Mutating a minibinder against ribosomal RNA large subunit methyltransferase H

The surface covered by the binder was a patch of helices and adjoining loops on ribosomal RNA large subunit methyltransferase H from Clostridia, with a mixture of aromatic, aliphatic and charged side chains. The binder was a helical miniprotein of 63 residues. Every structure here, and every gain, loss or lack of change, was estimated by computation rather than measured.

Target sequence: MQVNLITIGSLKADYIQRGSDEFSKRLSRYTDLEIIEIKAEKLRSNLSDAEKDKIKKQEAERILKKMSNTAYSIALDYQGKHMTSKGLAKSINNLQLQGYSELDFIIGGTLGLHSQVKDAADHVLSLSNMTFTHEMARLILLEQIYRAFKILNGEEYHR

Starting binder: SEEEEMKKLMEEIMELAKELGYSEEERKRLRKQMEESGLDVEELRMLRDAFRSMAEEMKEENQ

The predicted pose of the binder on its target:
């Protein structure tokens, strides 16, 4: 199964970049991981609600172009449904059994995801009740994906 | 209390970062960024778990 991580923006914090690289390396044992970084729109101070919505729409259009019609898609949003590590592992296993060969995870920019992306996604996942920064969300998501694949393969720290 | 647990979690993340070879300056930036991000206790637990996972794999590689 191929896993695509579609994200707005790049990693700037050294500690997050090191963690992201480590989990990407570990994931290569189980899956083909591709990280697709989409350039974030520049944010100015004092943006109106209308300006924020326009920026989110522009980012959404770029995200939608990268989403695969044949992949199962999961958008991250704090208003989505919570899932345990075992729940995520079970979901990935069921998707493989249903014949999916690609899985898209989507993380928005600083302003979050426009509803167009969430409406197009097959599932909306929440990592917590509060919003992580986008860099922290990326690190946490990669760790959760790694844990899910370890569970699926019966790896030692869960079995 | 939640404040006490959050403080303990941040200290644990700092210690794990030190084990991972983060410089003193990198650790200071990490602490400042965590304090400024407004993370709740659940978010700090998830971040701690990610750092702990990294540290455990580093230990395996060194043995």
């Amino acid at each position: 199964m191929q896993v695509n991580l579609i994200t707005i923006g790049s990693l700037k914090a050294d500690y997050i970049q090191r963690g992201s690289d480590e989990f990407s390396k570990r994931l290569s044992r189980y899956t083909d991981l591709e990280i697709i970084e989409i350039k974030a729109e520049k944010l100015r101070s004092n943006l109106s609600d209308a300006e924020k919505d326009k920026i989110k729409k522009q980012e959404a259009e770029r995200i939608l172009k990268k989403m695969s019609n044949t992949a199962y898609s999961i958008a991250l949003d704090y208003q989505g449904k919570h899932m345990t590590s075992k729940g995520l592992a079970k979901s990935i296993n069921n998707l493989q059994l249903q014949g999916y060969s690609e899985l898209d995870f989507i993380i928005g920019g600083t302003l979050g995801l426009h509803s167009q992306v969430k409406d197009a996604a097959d599932h909306v996942l929440s990592l917590s009740n509060m919003t992580f920064t986008h860099e922290m969300a990326r690190l946490i998501l990669l760790e959760q994906i790694y844990r899910a694949f370890k569970i699926l393969n019966g790896e030692e720290y869960h079995r | 209390s939640e404040e006490e647990e959050m403080k303990k979690l941040m200290e644990e993340i700092m210690e794990l970062a030190k084990e991972l070879g983060y410089s003193e300056e990198e650790r200071k930036r990490l602490r400042k960024q965590m304090e400024e991000s407004g993370l709740d206790v659940e978010e700090l637990r998830m971040l701690r778990d990610a750092f702990r996972s990294m540290a455990e794999e580093m230990k395996e590689e060194n043995q």

Each variant was made from, and compared with, the best design so far, called the baseline. The first baseline was the starting binder, which could not be placed reliably on the target.

Carrying leucine 30 to lysine and glutamate 43 to lysine, the binder was predicted to be weaker than the baseline. It too lacked a dependable pose, so no contacts could explain the difference.

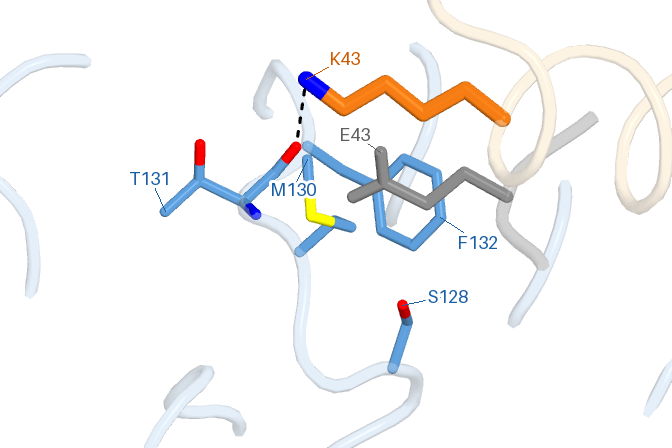
Glutamate 43 to lysine near target Ser128, Met130, Thr131 and Phe132, with the old side chain gray, the new one orange and target residues blue. Throughout, dashed lines are the polar contacts of just the one model drawn; a bond that most other predictions lack is treated as absent in the text.

The glutamine 33 to histidine and glutamate 43 to glutamine variant showed better predicted binding and became the baseline. A defined pose emerged. In the binder's second helix, His33 hydrogen-bonded to target Tyr15 and lay against it and Met136. In the third helix, Gln43 hydrogen-bonded to target Ser128 and the backbone of Met130 and Thr131, while resting on Met130 and Phe132. An amide can donate hydrogen bonds as well as accept them, which may suit that loop, though either mutation could have brought the gain.

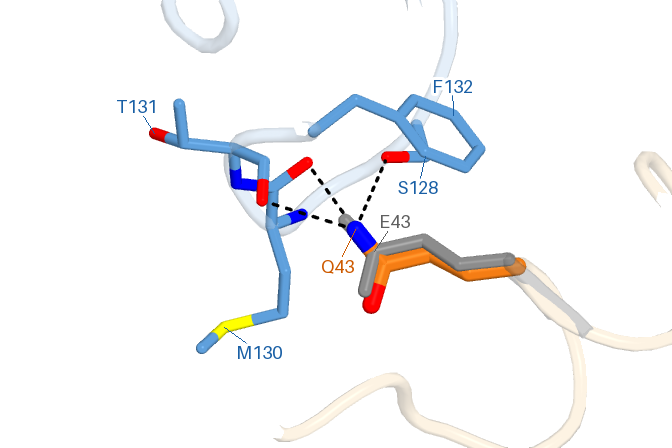
Glutamate 43 to glutamine beside target Ser128, Met130, Thr131 and Phe132.

Here is what glutamine 43 to arginine and glutamate 56 to lysine did: they lowered predicted affinity. The pose became uncertain again. Binder Glu56 had held no steady contact, so the likelier cause was a long, charged arginine displacing the amide from the target loop.

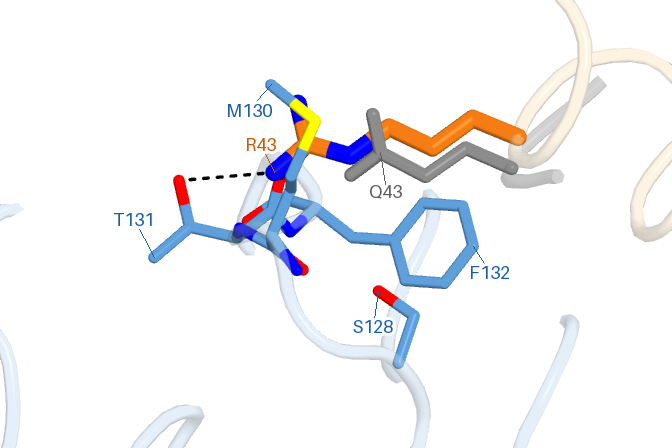
Glutamine 43 to arginine beside target Ser128, Met130, Thr131 and Phe132.

With tyrosine 22 to leucine, arginine 52 to aspartate, serine 53 to aspartate and methionine 54 to glutamate, the binder was expected to be far weaker, and its placement was unresolved. Binder loop residue Tyr22 had touched target Tyr15 and Arg18, while binder Ser53 and Met54 had covered target Phe23. Carboxylates would plausibly fare badly against that ring and near target Glu22.

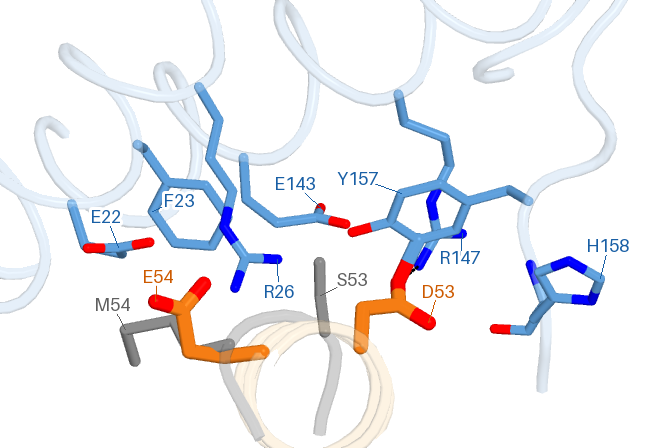
Methionine 54 to glutamate and serine 53 to aspartate, with target Glu22, Phe23, Arg26 and Glu143.

The variant combining leucine 47 to glutamate, aspartate 49 to alanine, methionine 58 to serine and glutamate 61 to valine showed much poorer computed binding. No reliable pose remained. These third-helix mutations put a charge where leucine had met target Ile140 and removed the acids paired with target Arg159 and Lys25. Any of these could have contributed.

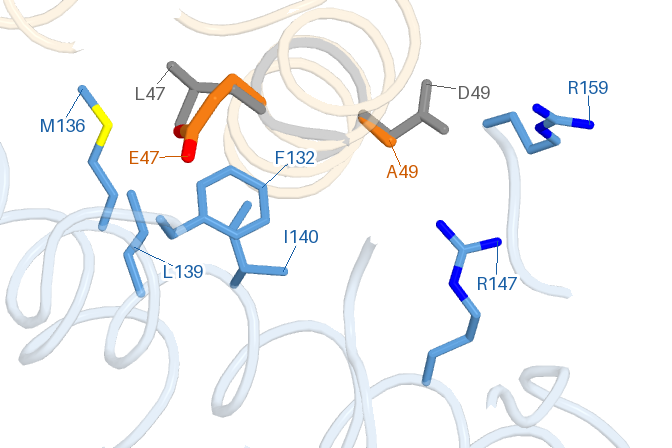
Leucine 47 to glutamate and aspartate 49 to alanine, laid onto the earlier pose near target Ile140, Arg147 and Arg159.

On its own, glutamate 61 to leucine lowered the modelled affinity and left the pose in doubt. The glutamate had formed a salt bridge with target Lys25 while sitting near target Glu22. That attraction apparently mattered more than relief from the neighbouring like charge.

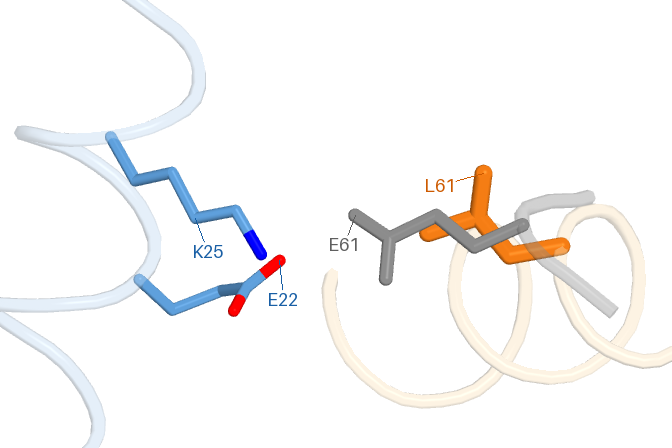
Glutamate 61 to leucine with target Glu22 and Lys25.

Carrying only leucine 47 to arginine, the binder was predicted to be far weaker than the baseline. The leucine had rested against target Ile140, and the variant had no settled placement. Together with the earlier glutamate, this suggested that the position's hydrophobic surroundings tolerate neither charge.

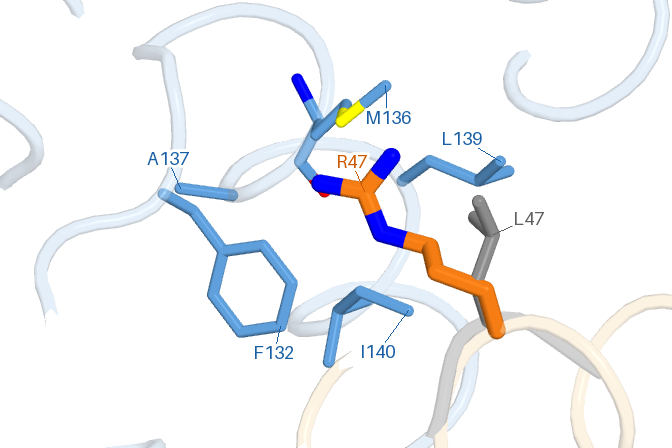
Leucine 47 to arginine, laid onto the earlier pose near target Phe132, Met136, Leu139 and Ile140.

The arginine 29 to glutamate and serine 53 to threonine variant showed much better predicted binding and was carried forward. Binder Thr53 kept serine's contact with target Phe23, reached Tyr146 and Tyr157, and hydrogen-bonded to Glu143. Its methyl and hydroxyl groups seemed well matched to this partly aromatic, partly polar site. At binder position 29, a salt bridge to target Asp14 gave way to a hydrogen bond with that residue's backbone and packing against Ala13, despite the like charges. The two contributions could not be separated.

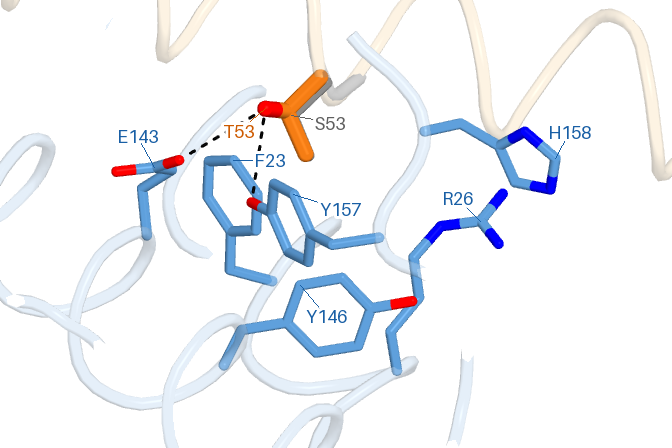
Serine 53 to threonine among target Phe23, Glu143, Tyr146 and Tyr157.

The joint effect of tyrosine 22 to alanine, glutamate 26 to asparagine, arginine 52 to tyrosine and threonine 53 to phenylalanine was to lower predicted affinity sharply. The complex became ill defined. Binder Tyr22 and Glu26 had both engaged target Arg18, by packing and a salt bridge respectively. Phenylalanine also lacked the hydroxyl for target Glu143 and may have been too bulky.

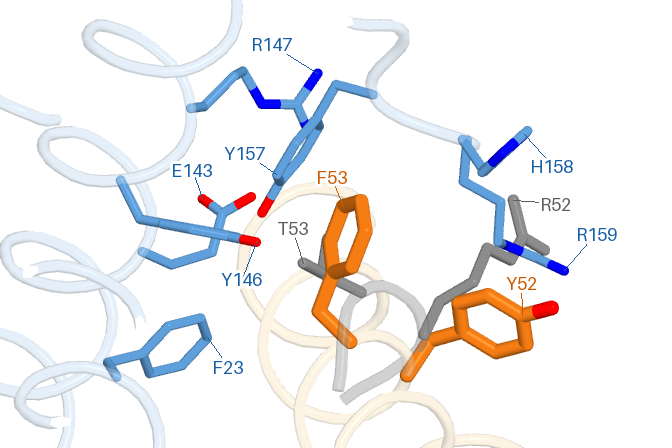
Threonine 53 to phenylalanine and arginine 52 to tyrosine, with target Phe23, Glu143, Tyr146 and Arg159.

With glutamate 60 to tyrosine, the binder was expected to be about as strong as the baseline, which was retained. The glutamate had only grazed target His158, and the tyrosine found no lasting partner. A new contact between binder Leu39 and target Phe132 brought no evident benefit.

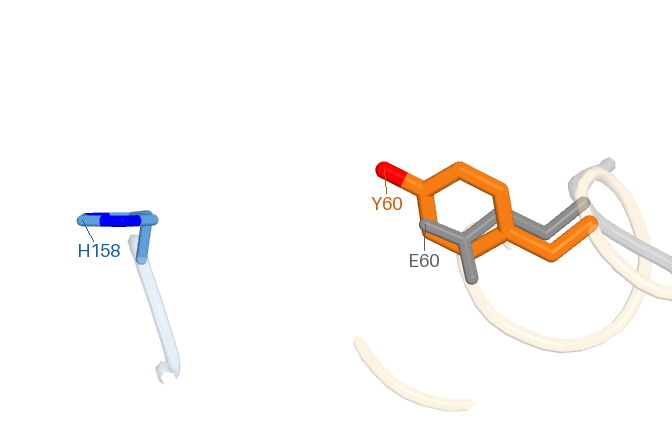
Glutamate 60 to tyrosine with target His158.

The glutamate 29 to phenylalanine and glutamate 57 to tyrosine variant showed much poorer computed binding, without a trustworthy pose. Binder Glu57 had formed salt bridges with target Arg26 and Lys150 and a hydrogen bond with Tyr146, and binder Glu29 had bonded to the backbone of target Asp14. Lost polar contacts, the bulk of the rings, or both may have been responsible.

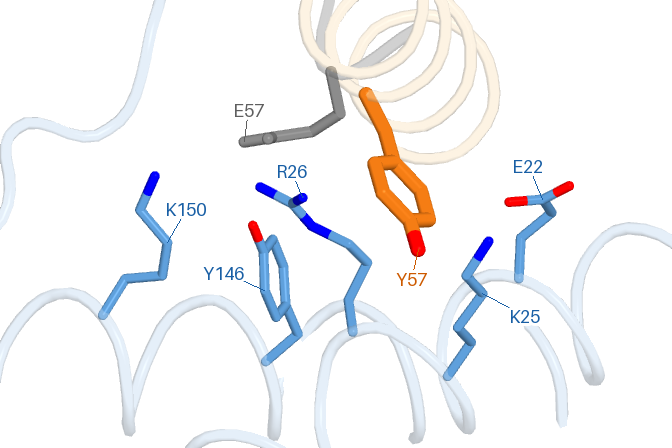
Glutamate 57 to tyrosine near target Arg26, Tyr146 and Lys150.

Here is what tyrosine 22 to tryptophan, leucine 30 to phenylalanine, histidine 33 to tyrosine and threonine 53 to isoleucine did: they greatly lowered predicted affinity. The binder could no longer be placed with confidence. The first three mutations enlarged side chains around target Tyr15, possibly crowding it, and isoleucine could not hydrogen-bond to target Glu143.

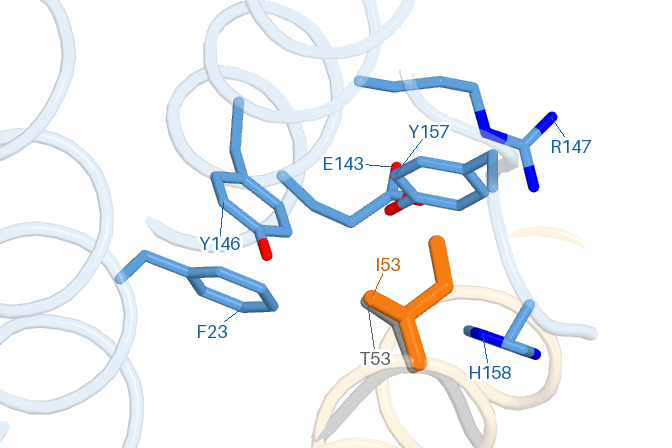
Threonine 53 to isoleucine, laid onto the earlier pose near target Phe23, Glu143 and Tyr146.

Carrying aspartate 49 to glutamine, the binder was predicted to be stronger, and it became the baseline. By this stage the aspartate only brushed target Glu143; glutamine brushed both Glu143 and Arg147, and binder Leu39 settled against target Phe132. Removing a negative charge near a target acid may have helped, but such light contacts explained little.

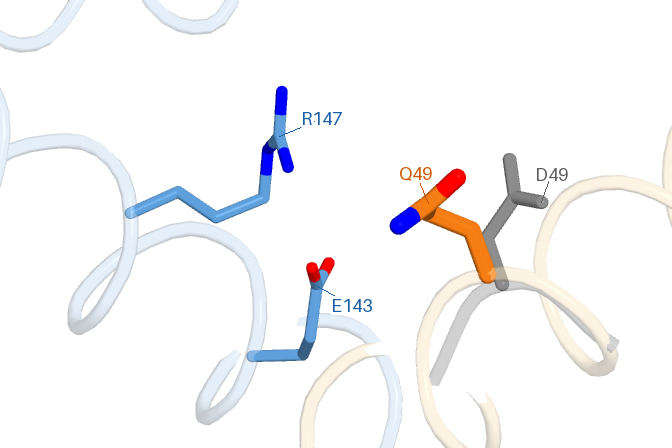
Aspartate 49 to glutamine with target Glu143 and Arg147.

The leucine 39 to alanine and aspartate 40 to threonine variant showed much poorer modelled binding. From the loop before the binder's third helix, Leu39 had covered target Phe132 and Met136, whereas alanine held neither. Binder Leu47 also lost target Ile140. Closer contact between the new threonine and target Met130 apparently could not replace this hydrophobic packing.

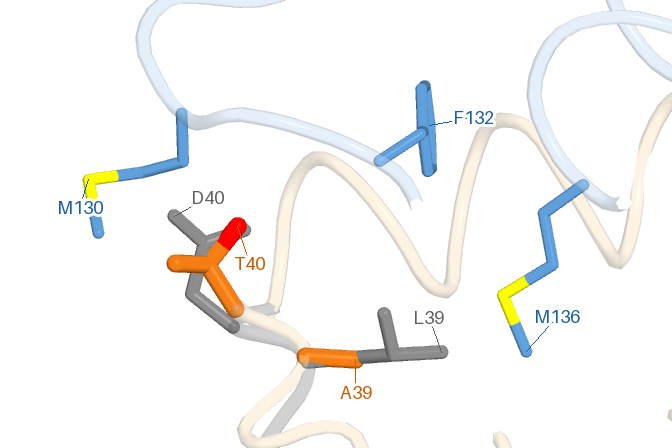
Leucine 39 to alanine and aspartate 40 to threonine, with target Met130, Phe132 and Met136.

Together, tyrosine 22 to phenylalanine, glutamate 26 to glutamine, methionine 46 to isoleucine and glutamate 57 to isoleucine left predicted affinity about unchanged and were not kept. In the binder, Phe22 preserved the ring contacts, Gln26 lost the salt bridge to target Arg18, and Ile46 fell short of target Leu127. Binder Ile57 lay against target Glu22, Phe23, Arg26 and Tyr146, while binder Glu60 took over the bridges to target Arg26 and Lys150, which may have offset the losses.

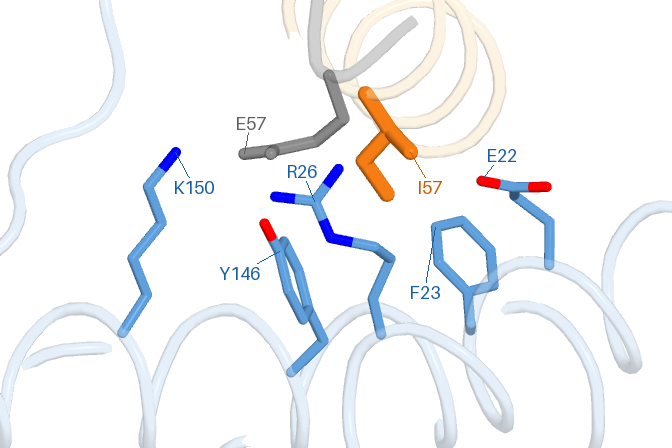
Glutamate 57 to isoleucine among target Glu22, Phe23, Arg26, Tyr146 and Lys150.

With threonine 53 to phenylalanine and methionine 54 to threonine, the binder was expected to be far weaker, and no clear pose survived. Phenylalanine again removed the hydroxyl that bonded to target Glu143. The new threonine was probably a poor substitute for a methionine that had stretched across target Gly19, Glu22 and Phe23, though neither mutation was tested alone.

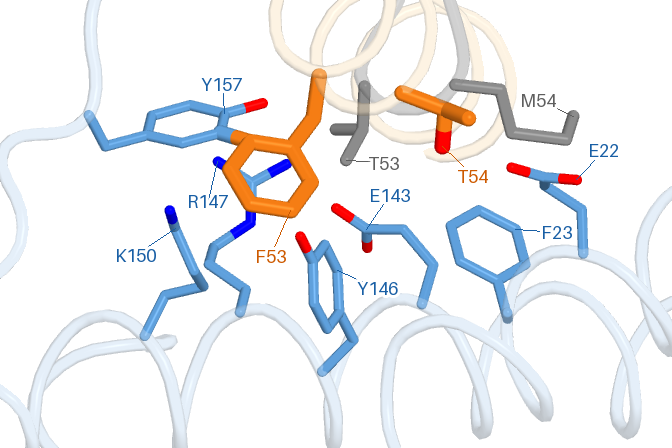
Threonine 53 to phenylalanine and methionine 54 to threonine, with target Glu22, Phe23, Glu143 and Tyr146.

The variant combining serine 37 to asparagine, alanine 50 to valine, methionine 54 to leucine and glutamate 61 to aspartate showed better predicted binding and became the baseline. Binder Val50 kept alanine's contacts with target Phe23 and Glu143 and added Leu139 and Ile140, although binder Leu47 lost touch with the latter. The new leucine still covered target Phe23, the aspartate kept a bridge to target Arg26 but not Lys25, and the asparagine stayed peripheral. Fuller hydrophobic packing by valine was a plausible but unisolated cause.

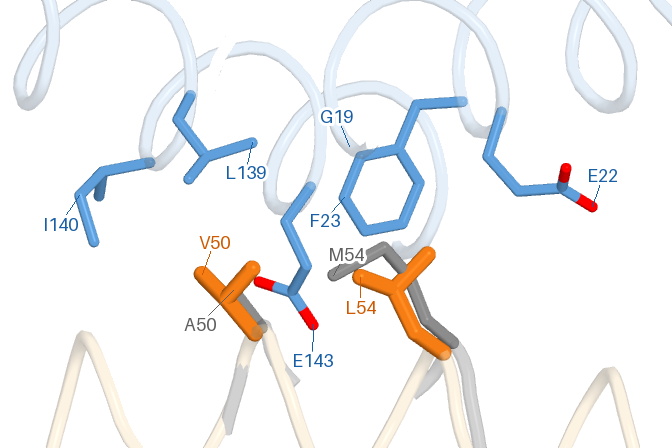
Alanine 50 to valine and methionine 54 to leucine, with target Glu22, Phe23, Leu139 and Ile140.

The effect of glutamate 26 to arginine and methionine 46 to isoleucine was to lower computed affinity. Binder Arg26 paired with target Asp14 but sat beside the like charge of target Arg18, and binder Glu29 lost its hold on target Ala13, Asp14 and Tyr15. Isoleucine again missed target Leu127. Since it had also appeared in a neutral variant, the charge reversal seemed the likelier cause.

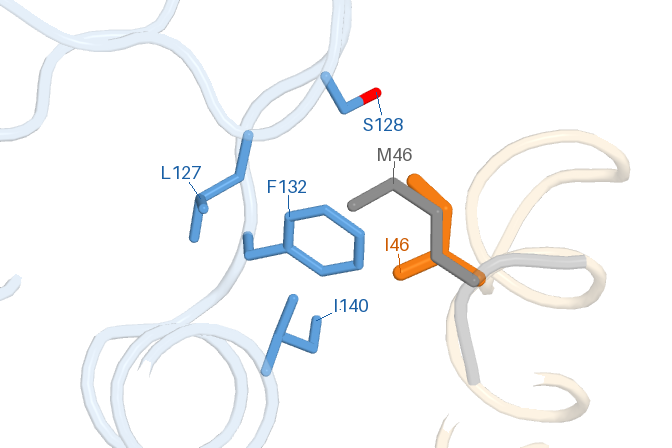
Methionine 46 to isoleucine with target Leu127, Ser128, Phe132 and Ile140.

Carrying histidine 33 to aspartate, glutamine 43 to glutamate, methionine 46 to leucine and glutamate 57 to aspartate, the binder was predicted to be far weaker than the baseline. Each replacement kept some contacts but gave something up: in order, packing with target Met136, the hydrogen bond to the target's Thr131 backbone, contact with target Leu127, and the salt bridge to target Lys150. These losses probably added up.

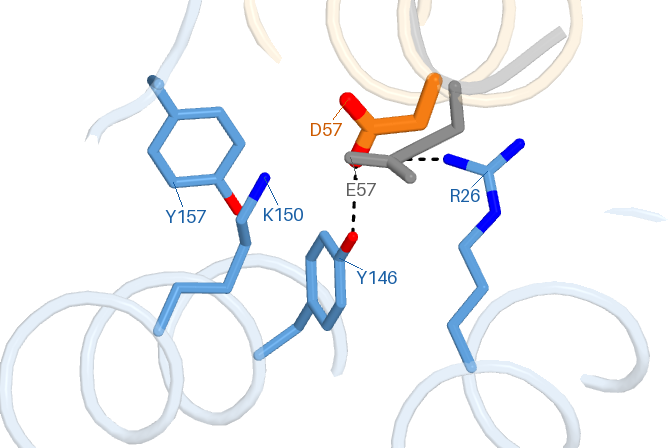
Glutamate 57 to aspartate with target Arg26, Tyr146, Lys150 and Tyr157.

The best design overall carried Glu29, His33, Asn37, Gln43, Gln49, Val50, Thr53, Leu54 and Asp61 in place of the starting residues. It had a confidently modelled interface and was predicted to bind far better than the start.

Best design: SEEEEMKKLMEEIMELAKELGYSEEERKELRKHMEENGLDVEQLRMLRQVFRTLAEEMKEDNQ

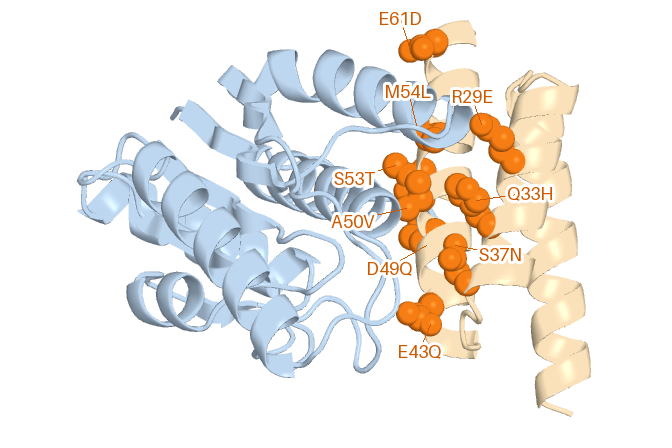
The whole final complex, with the target pale blue, the binder pale orange and side chains that differ from the start as orange spheres.

For this target, the predictions favored a hydrophobic centre: binder Leu39 on target Phe132 and Met136, a long methionine at binder position 46 reaching target Leu127, and binder Val50 and Leu54 over target Phe23. They favored surrounding target Tyr15 with binder Tyr22, Glu29, Leu30, His33 and Phe51. Neutral hydrogen-bonding groups did best at binder position 43, where glutamine met the target's Thr131 backbone, and at 53, where threonine met target Glu143; glutamine also outperformed aspartate at 49. At the edges, acids were favored at binder position 26, facing target Arg18, and at 57 and 61, by target Arg26, although a variant lacking the acids at 26 and 57 held level when binder Glu60 formed bridges instead.

Single mutations argued against arginine at binder position 47 and leucine at 61. Less certainly, because the mutations came in groups, the predictions also disfavored charge at 43, bulk or an acid at 53, polar residues at 54, a shortened side chain at 39, and larger rings around target Tyr15.